# Fitting a helical minibinder to a cupin domain

The site on this target, a cupin domain-containing protein from Rhodobacterales, poses a mixed chemical problem. Much of it is loop, where acidic side chains and exposed backbone lie beside small nonpolar patches. A binder has to cover those patches while leaving the neighboring polar groups a partner or access to water.

Target sequence, possibly one domain of a larger protein: MKFIKSGQAPRDPATGDLYVMGDIGAALLAGAPDTGQLDIYMVDFAAGARNRVHVHKNDQVLIGASGRGIVADATGERVMEPGDVAVIPAGHPHWHGATADSAFSHIAISTPGDEITIVDGDDRGAWGALPEGSDT

Starting binder, an 84-residue design with two helices: SEIEERIKELKEIIKELKKIRIELWKESVKLAEMTKKAEKDGDKELAERLEKMWKRVLKMFKNNNDAHAAAVRMVRELREELKK

Predicted starting complex, target first:
Amino acid sequence: MKFIKSGQAPRDPATGDLYVMGDIGAALLAGAPDTGQLDIYMVDFAAGARNRVHVHKNDQVLIGASGRGIVADATGERVMEPGDVAVIPAGHPHWHGATADSAFSHIAISTPGDEITIVDGDDRGAWGALPEGSDT
Amino acid sequence: SEIEERIKELKEIIKELKKIRIELWKESVKLAEMTKKAEKDGDKELAERLEKMWKRVLKMFKNNNDAHAAAVRMVRELREELKK
């Protein structure tokens, strides 16, 4: 049995095109060689940080761990708090991050062999870019 | 004014882009599902063809997001013109 206290896993800055919208970090909680069937991360977002709209080849589950976050798809945004669960099927475009006023962390669970495709526009804010109260 | 009418037309385009985005999302989920089933069944040739189709739908989804972002930017610019 391998036991990891959540506060003791090393956190590294998340890198790559997915993580360019604010301060985002990740810690591997479980993966090879300890398990060949699951990949589990703790992901941390500073207040206002979020990732880009993207798609996974494999199913993904997010579980809120601390603070207050947002999980969004084409139908809207949802606040995610500790203990909340988001099940994101393979092929489902989405983004997630922290609310403007709170940091946020979540567990991410997927399977080995996943592949991420970024599908946001060049403006990175395509979903929800036009404010509701801004017209004539 | 013509500026106000242009803004209205752009908002209708944004509305239609959002509707199309939902359909592209549904297609993406279906093709990803079909690709994984073909892989599980050992039909590597079908899985490869389905994955290529899925990647094309993802590109269509991204292009929809690009068009949406451009339309939003145009609305913002036209609103600034109205302030002059």

All structures and binding effects here are model predictions, and experiments might show otherwise. Each mutant is built on the best design so far, called the current lead, and compared with it.

## Alanine 69 to methionine

Predicted binding strength for the alanine 69 to methionine mutant is lower than for the current lead. Ala69, on the binder's second helix, rests against the target's Ala126. With methionine, the binder has no reliable modelled placement. The loop may lie too close for a long side chain, and alanine stays.

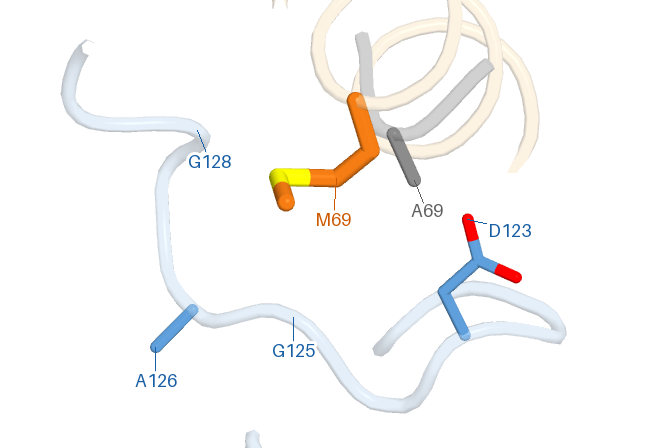
Alanine 69 to methionine near the target's Asp123, Gly125, Ala126 and Gly128, with the old side chain gray, the new one orange and target residues blue. Dashes in these pictures mark polar contacts in a single prediction; a bond that most other predictions lack is treated as absent in the text.

## Aspartate 66 to proline

The aspartate 66 to proline form of the binder is predicted to grip the target far less tightly. Asp66 hydrogen-bonds to the backbone of the target's Asp122, despite their like charges. The mutant cannot be positioned with confidence. Proline lacks the amide hydrogen a helix needs, so it probably distorts the second helix where it meets this loop. The replacement is dropped.

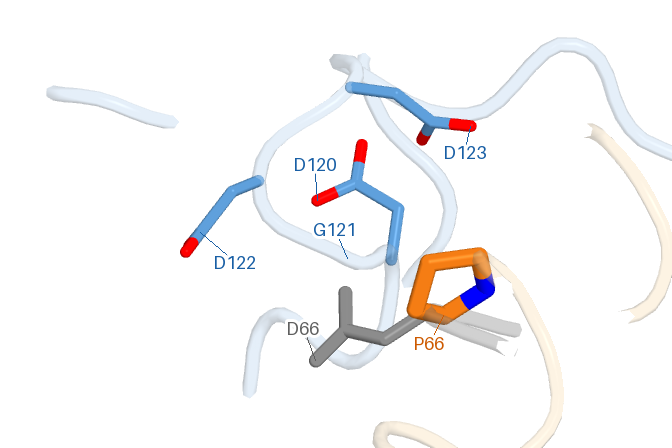
Aspartate 66 to proline beside the target's Asp120, Gly121, Asp122 and Asp123.

## Glutamate 4 to lysine

The complex with the glutamate 4 to lysine mutant is expected to hold together more tightly than that of the current lead. Glu4, early in the first helix, has no lasting contact with the target. Lysine lies against the target's Asp135 and Thr136 and hydrogen-bonds to the Thr136 backbone, while the binder's Arg79 gains a salt bridge to Asp135. A positive charge plausibly suits this acidic tail better than a negative one. This mutant becomes the current lead.

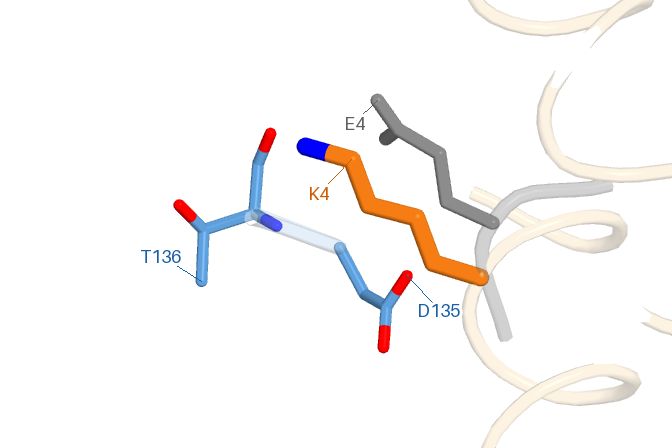
Glutamate 4 to lysine with the target's Asp135 and Thr136.

## Lysine 62 to asparagine

If we introduce lysine 62 to asparagine, the prediction is looser binding. Lys62, on the second helix, lies against the target's Val119 and forms a salt bridge with Asp122. Asparagine keeps the Val119 contact but trades the bridge for a hydrogen bond to the Asp120 backbone. The binder's Leu58 also loses Val119, and its Arg76 loses a hydrogen bond to the target's Ala129 backbone. The neutral amide seems a poor substitute for the charge, so lysine stays.

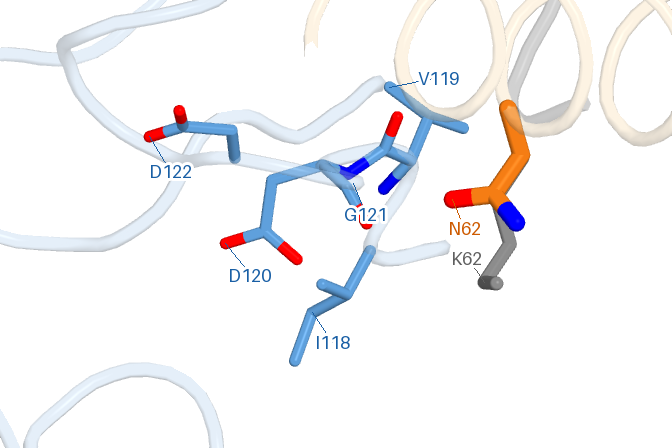
Lysine 62 to asparagine along the target's Ile118 through Asp122.

## Phenylalanine 61 to arginine

The predicted effect of phenylalanine 61 to arginine is much weaker binding. Phe61, on the second helix, sits against a nonpolar patch formed by the target's Pro93, Val119 and Trp127. The arginine mutant yields no trustworthy bound arrangement. Burying a charge among these side chains would be costly, which may explain the result. Phenylalanine is kept.

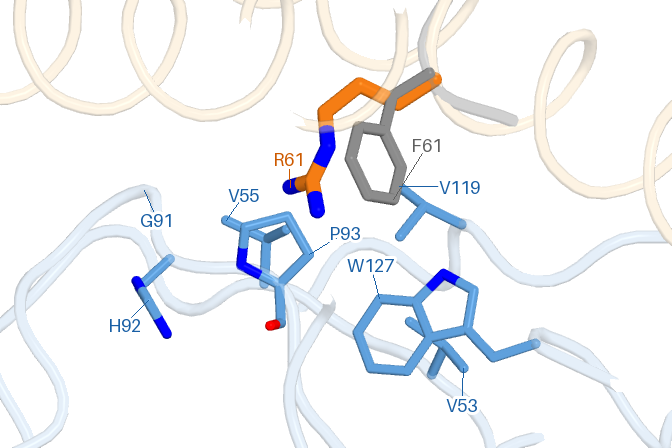
Phenylalanine 61 to arginine, overlaid on the earlier design's pose, with target residues including Pro93, Val119 and Trp127.

## Lysine 62 to valine

Lysine 62 to valine appears detrimental to predicted binding. Valine still touches the target's Val119 but cannot pair with Asp122. The binder's Ile22 gains the target's Ala74, while Trp54 loses the target's Val55 and Asn65 loses its hydrogen bond to Trp127. As with asparagine, the missing salt bridge is a likely cause, and valine's poor fit to helices may add to it. The current lead stands.

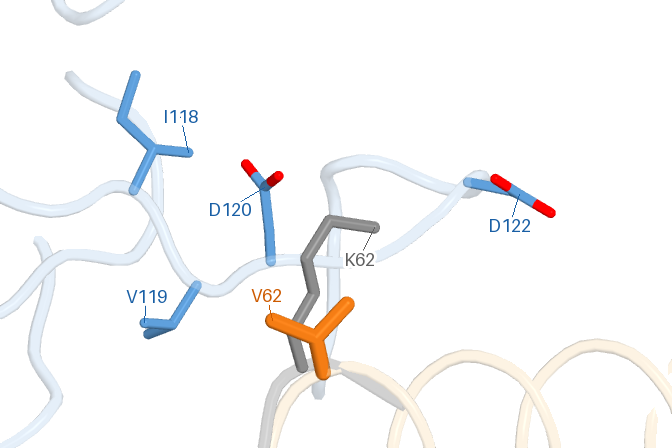
Lysine 62 to valine near the target's Ile118, Val119, Asp120 and Asp122.

## Aspartate 66 to leucine

Computed binding strength for the aspartate 66 to leucine mutant is about level with the current lead. Leucine keeps the contact that aspartate makes with the target's Gly121, but sheds both the hydrogen bond to the Asp122 backbone and the repulsion from its side chain. These effects may cancel. The binder's Arg76 also loses its bond to Ala129. Leucine is not adopted, though its tolerance suggests that proline's problem lies in the helix backbone.

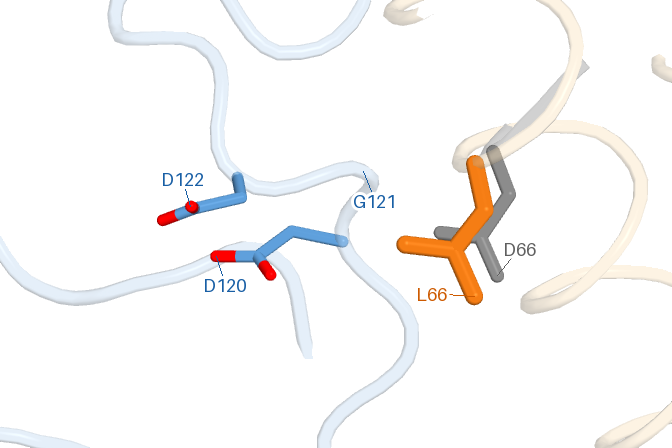
Aspartate 66 to leucine beside the target's Asp120, Gly121 and Asp122.

## Valine 29 to histidine

The valine 29 to histidine form is modelled as holding the target far less tightly. Val29, on the first helix, leans on the target's His92. Histidine instead touches Pro89 and hydrogen-bonds to the Ala90 backbone. The binder's Glu33 now lies near the target's like-charged Asp59, and the Arg76 bond is lost. The larger polar ring may shift the helix at a cost that the new hydrogen bond cannot repay. Valine remains.

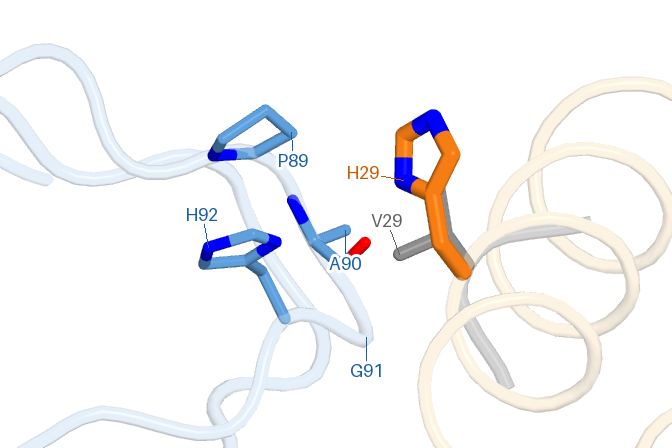
Valine 29 to histidine by the target's Pro89, Ala90, Gly91 and His92.

## Tryptophan 25 to methionine

The tryptophan 25 to methionine mutant is predicted to form a much tighter complex than the current lead. Trp25, on the first helix, contacts the target's Thr75, His92 and Pro93 and hydrogen-bonds to His92. Methionine gives up that bond and Thr75, keeps His92 and Pro93, and reaches Asp73 and Ala74. The binder's Arg21 and Ile22 gain contact with Ala74, and Ile22 with Thr75 too. A slim, flexible chain seems to let the helix settle closer.

The Arg76 bond disappears here as well, so its loss says little about the outcome. This mutant becomes the current lead.

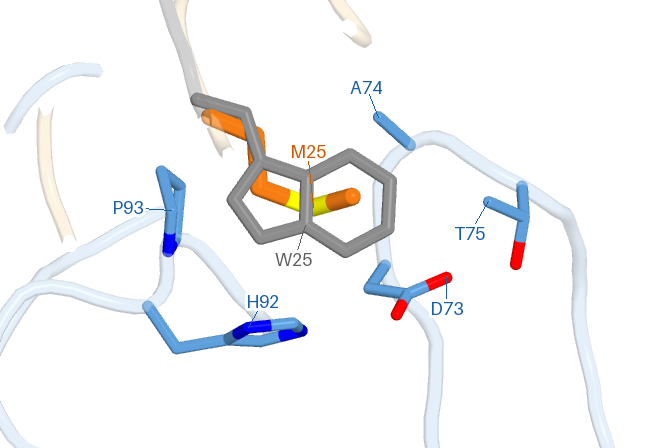
Tryptophan 25 to methionine among the target's Asp73, Ala74, Thr75, His92 and Pro93.

## Alanine 32 to methionine

With alanine 32 to methionine, the model shows essentially steady binding. Ala32, on the first helix, touches the target's Ala90, and methionine extends that contact to Lys57 and Gly91. The binder's Lys36 gains a hydrogen bond to the Lys57 backbone, but Glu39 loses its salt bridge to that same residue. The exchange looks roughly even, and the current lead is unchanged.

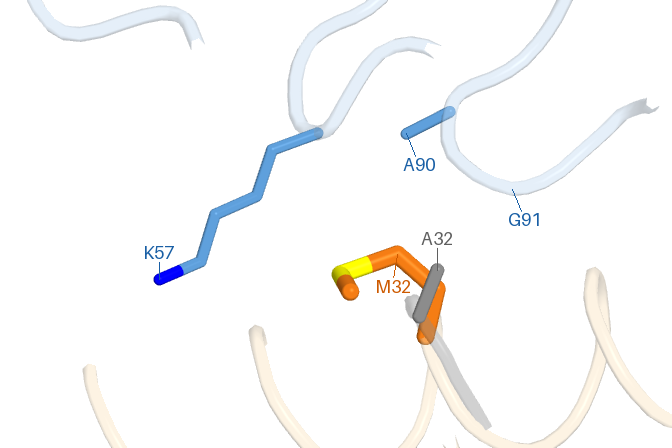
Alanine 32 to methionine with the target's Lys57, Ala90 and Gly91.

## Lysine 62 to leucine

The computed effect of lysine 62 to leucine is that binding gets weaker. Leucine lies against the target's Val119 and Asp120, but the Asp122 salt bridge is gone, and the binder's Asp66 leaves Gly121. Leucine suits helices well, so the lost charge is the simplest explanation that also covers asparagine and valine. Lysine is retained.

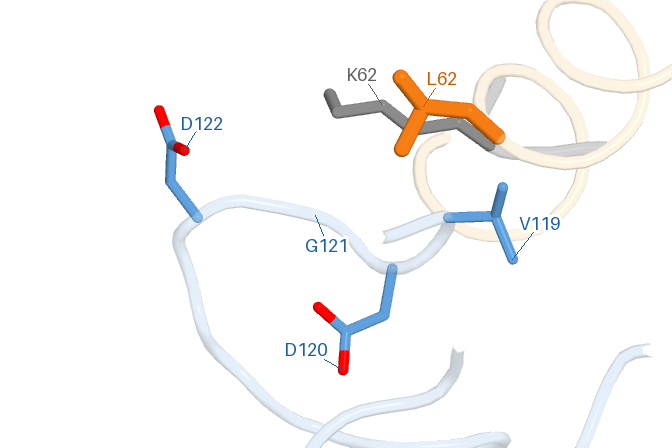
Lysine 62 to leucine along the target's Val119 through Asp122.

## Valine 75 to isoleucine

Valine 75 to isoleucine appears inconsequential for predicted binding. Either side chain, late in the second helix, rests on the target's Leu130, and the extra carbon finds no new partner. The binder's Ile22 loses the target's Thr75 and Asp66 loses Gly121, with no evident penalty. Valine stays.

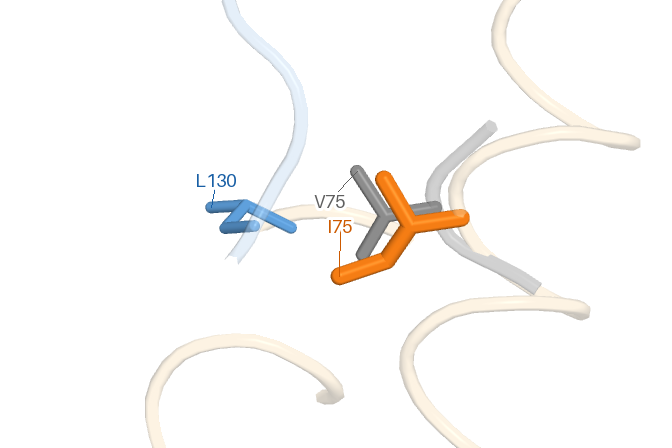
Valine 75 to isoleucine next to the target's Leu130.

## Methionine 25 to phenylalanine

Modelled binding strength for the methionine 25 to phenylalanine mutant is far below that of the current lead. Phenylalanine keeps the target's Ala74, His92 and Pro93 but misses Asp73. The binder's Arg21 loses Ala74 and Ile22 loses Thr75, partly undoing what methionine brings. Taken with tryptophan, this suggests that a rigid aromatic ring fits poorly between these target residues. Methionine is kept.

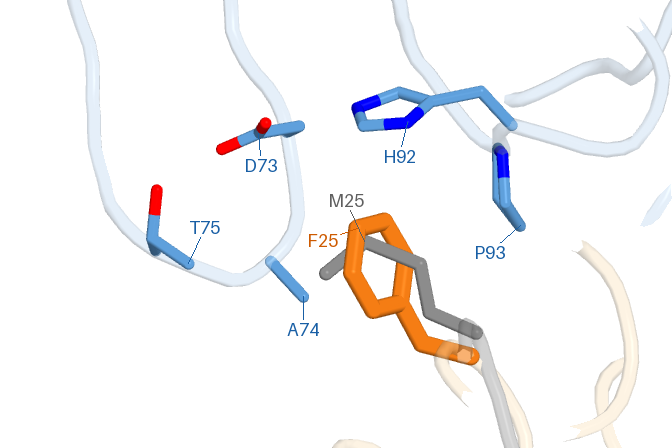
Methionine 25 to phenylalanine among the target's Asp73, Ala74, Thr75, His92 and Pro93.

## Alanine 32 to methionine, methionine 34 to lysine and aspartate 66 to asparagine

The form combining alanine 32 to methionine, methionine 34 to lysine and aspartate 66 to asparagine is predicted to grip the target more tightly. Met32 repeats its earlier exchange of contacts around the target's Lys57. Position 34, on the first helix, makes no consistent target contact before or after. Asn66 keeps the Gly121 contact and the bond to the Asp122 backbone, removes the repulsion, and adds packing and a further hydrogen bond with Asp122.

Asparagine offers an appealing explanation, particularly as Met32 alone changes little, but neither Asn66 nor Lys34 is tested separately, so the gain belongs to the set. All three replacements enter the current lead.

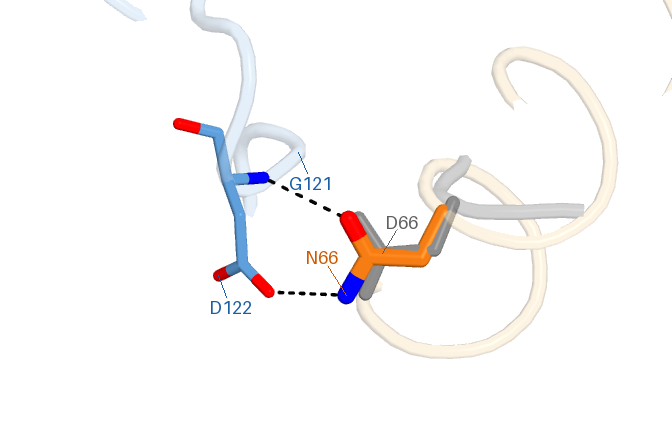
Aspartate 66 to asparagine with the target's Gly121 and Asp122.

## Methionine 32 to valine, phenylalanine 61 to tyrosine and leucine 82 to isoleucine

With methionine 32 to valine, phenylalanine 61 to tyrosine and leucine 82 to isoleucine, the modelled complex is about as tight as the current lead's. Val32 keeps the target's Ala90 and Gly91 but loses Lys57, against which the binder's Lys36 now rests. Tyr61 keeps Pro93 and Val119 but loses Trp127. Near the end of the second helix, Ile82 gives up leucine's contact with Asp135. These contacts may be dispensable, or the effects may offset each other. None of the replacements is carried forward.

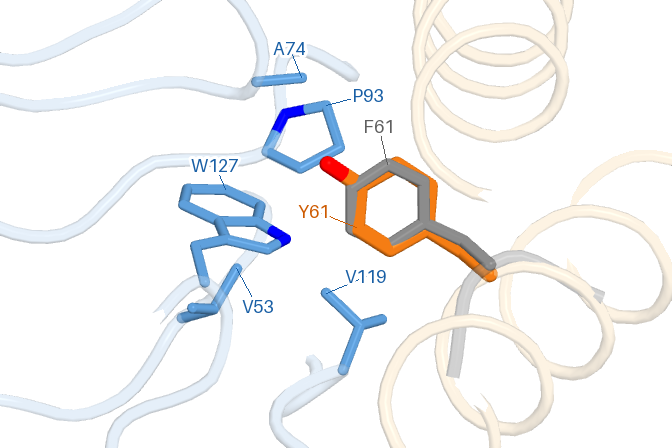
Phenylalanine 61 to tyrosine near the target's Val53, Ala74, Pro93, Val119 and Trp127.

## Arginine 21 to serine, serine 28 to lysine and methionine 32 to histidine

If we introduce arginine 21 to serine, serine 28 to lysine and methionine 32 to histidine, the prediction is far looser binding. All three sit on the first helix. In the current lead, Arg21 lies against the target's Ala74 and Trp127, Ser28 hydrogen-bonds to the Gly91 backbone, and Met32 covers Lys57, Ala90 and Gly91. The mutant has no dependable bound structure. Lost packing at 21 or crowding at 28 and 32 could be responsible, but the causes cannot be separated. The set is discarded.

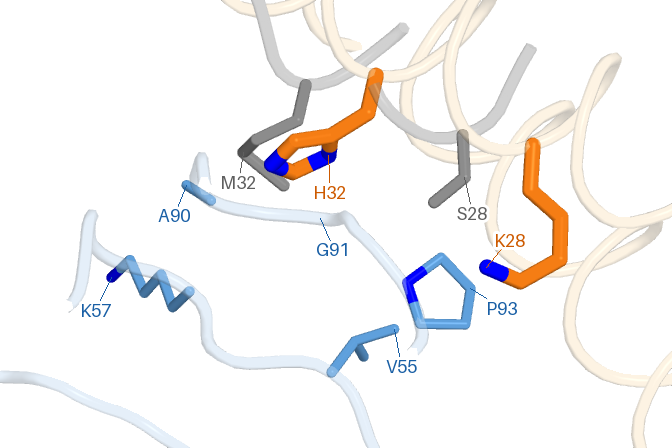
Methionine 32 to histidine and serine 28 to lysine near the target's Val55, Lys57, Ala90, Gly91 and Pro93.

## Phenylalanine 61 to isoleucine

Phenylalanine 61 to isoleucine is expected to leave binding neither stronger nor weaker. Isoleucine keeps the target's Val119 but loses Pro93 and Trp127, and the binder's Ile22 loses Thr75. The contacts do not explain why this costs so little. Set beside arginine and tyrosine, the result suggests that an uncharged, largely nonpolar side chain matters more here than a ring. Phenylalanine stays.

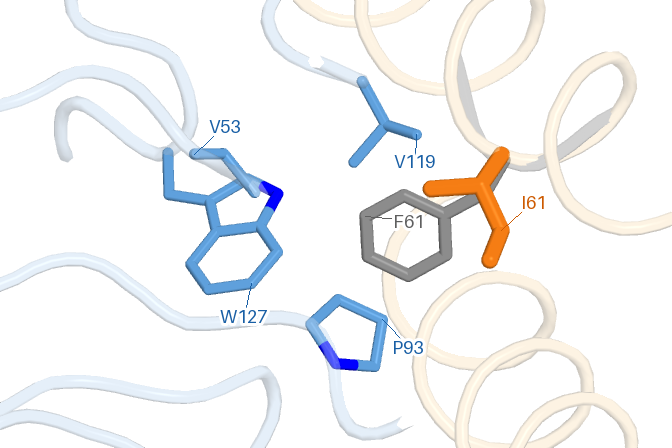
Phenylalanine 61 to isoleucine with the target's Val53, Pro93, Val119 and Trp127.

## Arginine 21 to lysine

Arginine 21 to lysine appears to make little difference to computed binding. Lysine preserves the contacts with the target's Ala74 and Trp127, presumably through a similar hydrocarbon stem. The binder's Arg79 gains the target's Gly133, while Asn65 loses its hydrogen bond to Trp127. Arginine is retained.

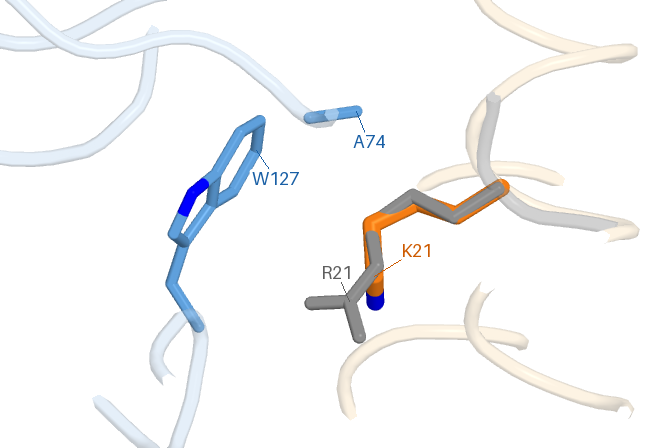
Arginine 21 to lysine beside the target's Ala74 and Trp127.

## The resulting design

The best design overall carries glutamate 4 to lysine, tryptophan 25 to methionine, alanine 32 to methionine, methionine 34 to lysine and aspartate 66 to asparagine. It is predicted to bind far better than the starting binder, and its interface is modelled with confidence.

Final sequence: SEIKERIKELKEIIKELKKIRIELMKESVKLMEKTKKAEKDGDKELAERLEKMWKRVLKMFKNNNNAHAAAVRMVRELREELKK

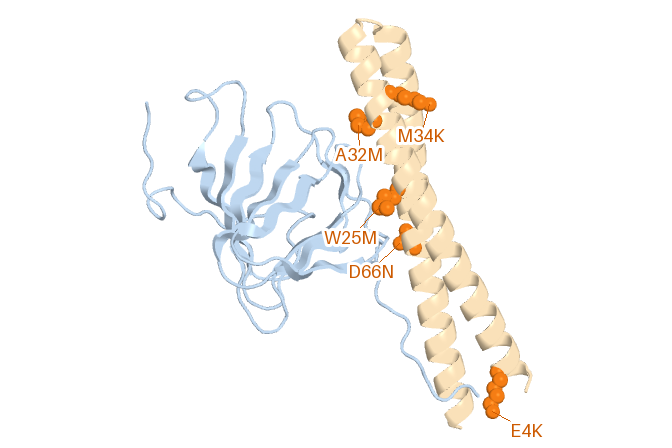
The whole final complex, with the target pale blue, the binder pale orange and side chains that differ from the start as orange spheres.

## What this target asks of a binder

On the first helix, the predictions favor flexible methionine at 25, against the target's Asp73, Ala74, His92 and Pro93, and compact valine at 29, against His92. Position 21 accepts arginine or lysine, and 32 accepts alanine or methionine. On the second helix, they favor a largely nonpolar residue at 61 over Val119, small alanine at 69, and valine or isoleucine at 75 against Leu130. The binder's Ser28, Trp54, Leu58 and Asn65 also line the interface, but none is tested on its own.

Around the acidic loops, the predictions favor lysine at 4 by the target's Asp135 and Thr136, and lysine at 62 paired with Asp122. Asparagine at 66 offers Asp122 hydrogen bonds without repulsion, though its support comes only from a combined mutant.

They argue against aromatic rings at 25, histidine at 29, arginine at 61, neutral replacements at 62, proline at 66 and a long side chain at 69. A new hydrogen bond or wider contact does not by itself improve predicted binding, so each replacement is best judged together with what its neighbors gain and lose.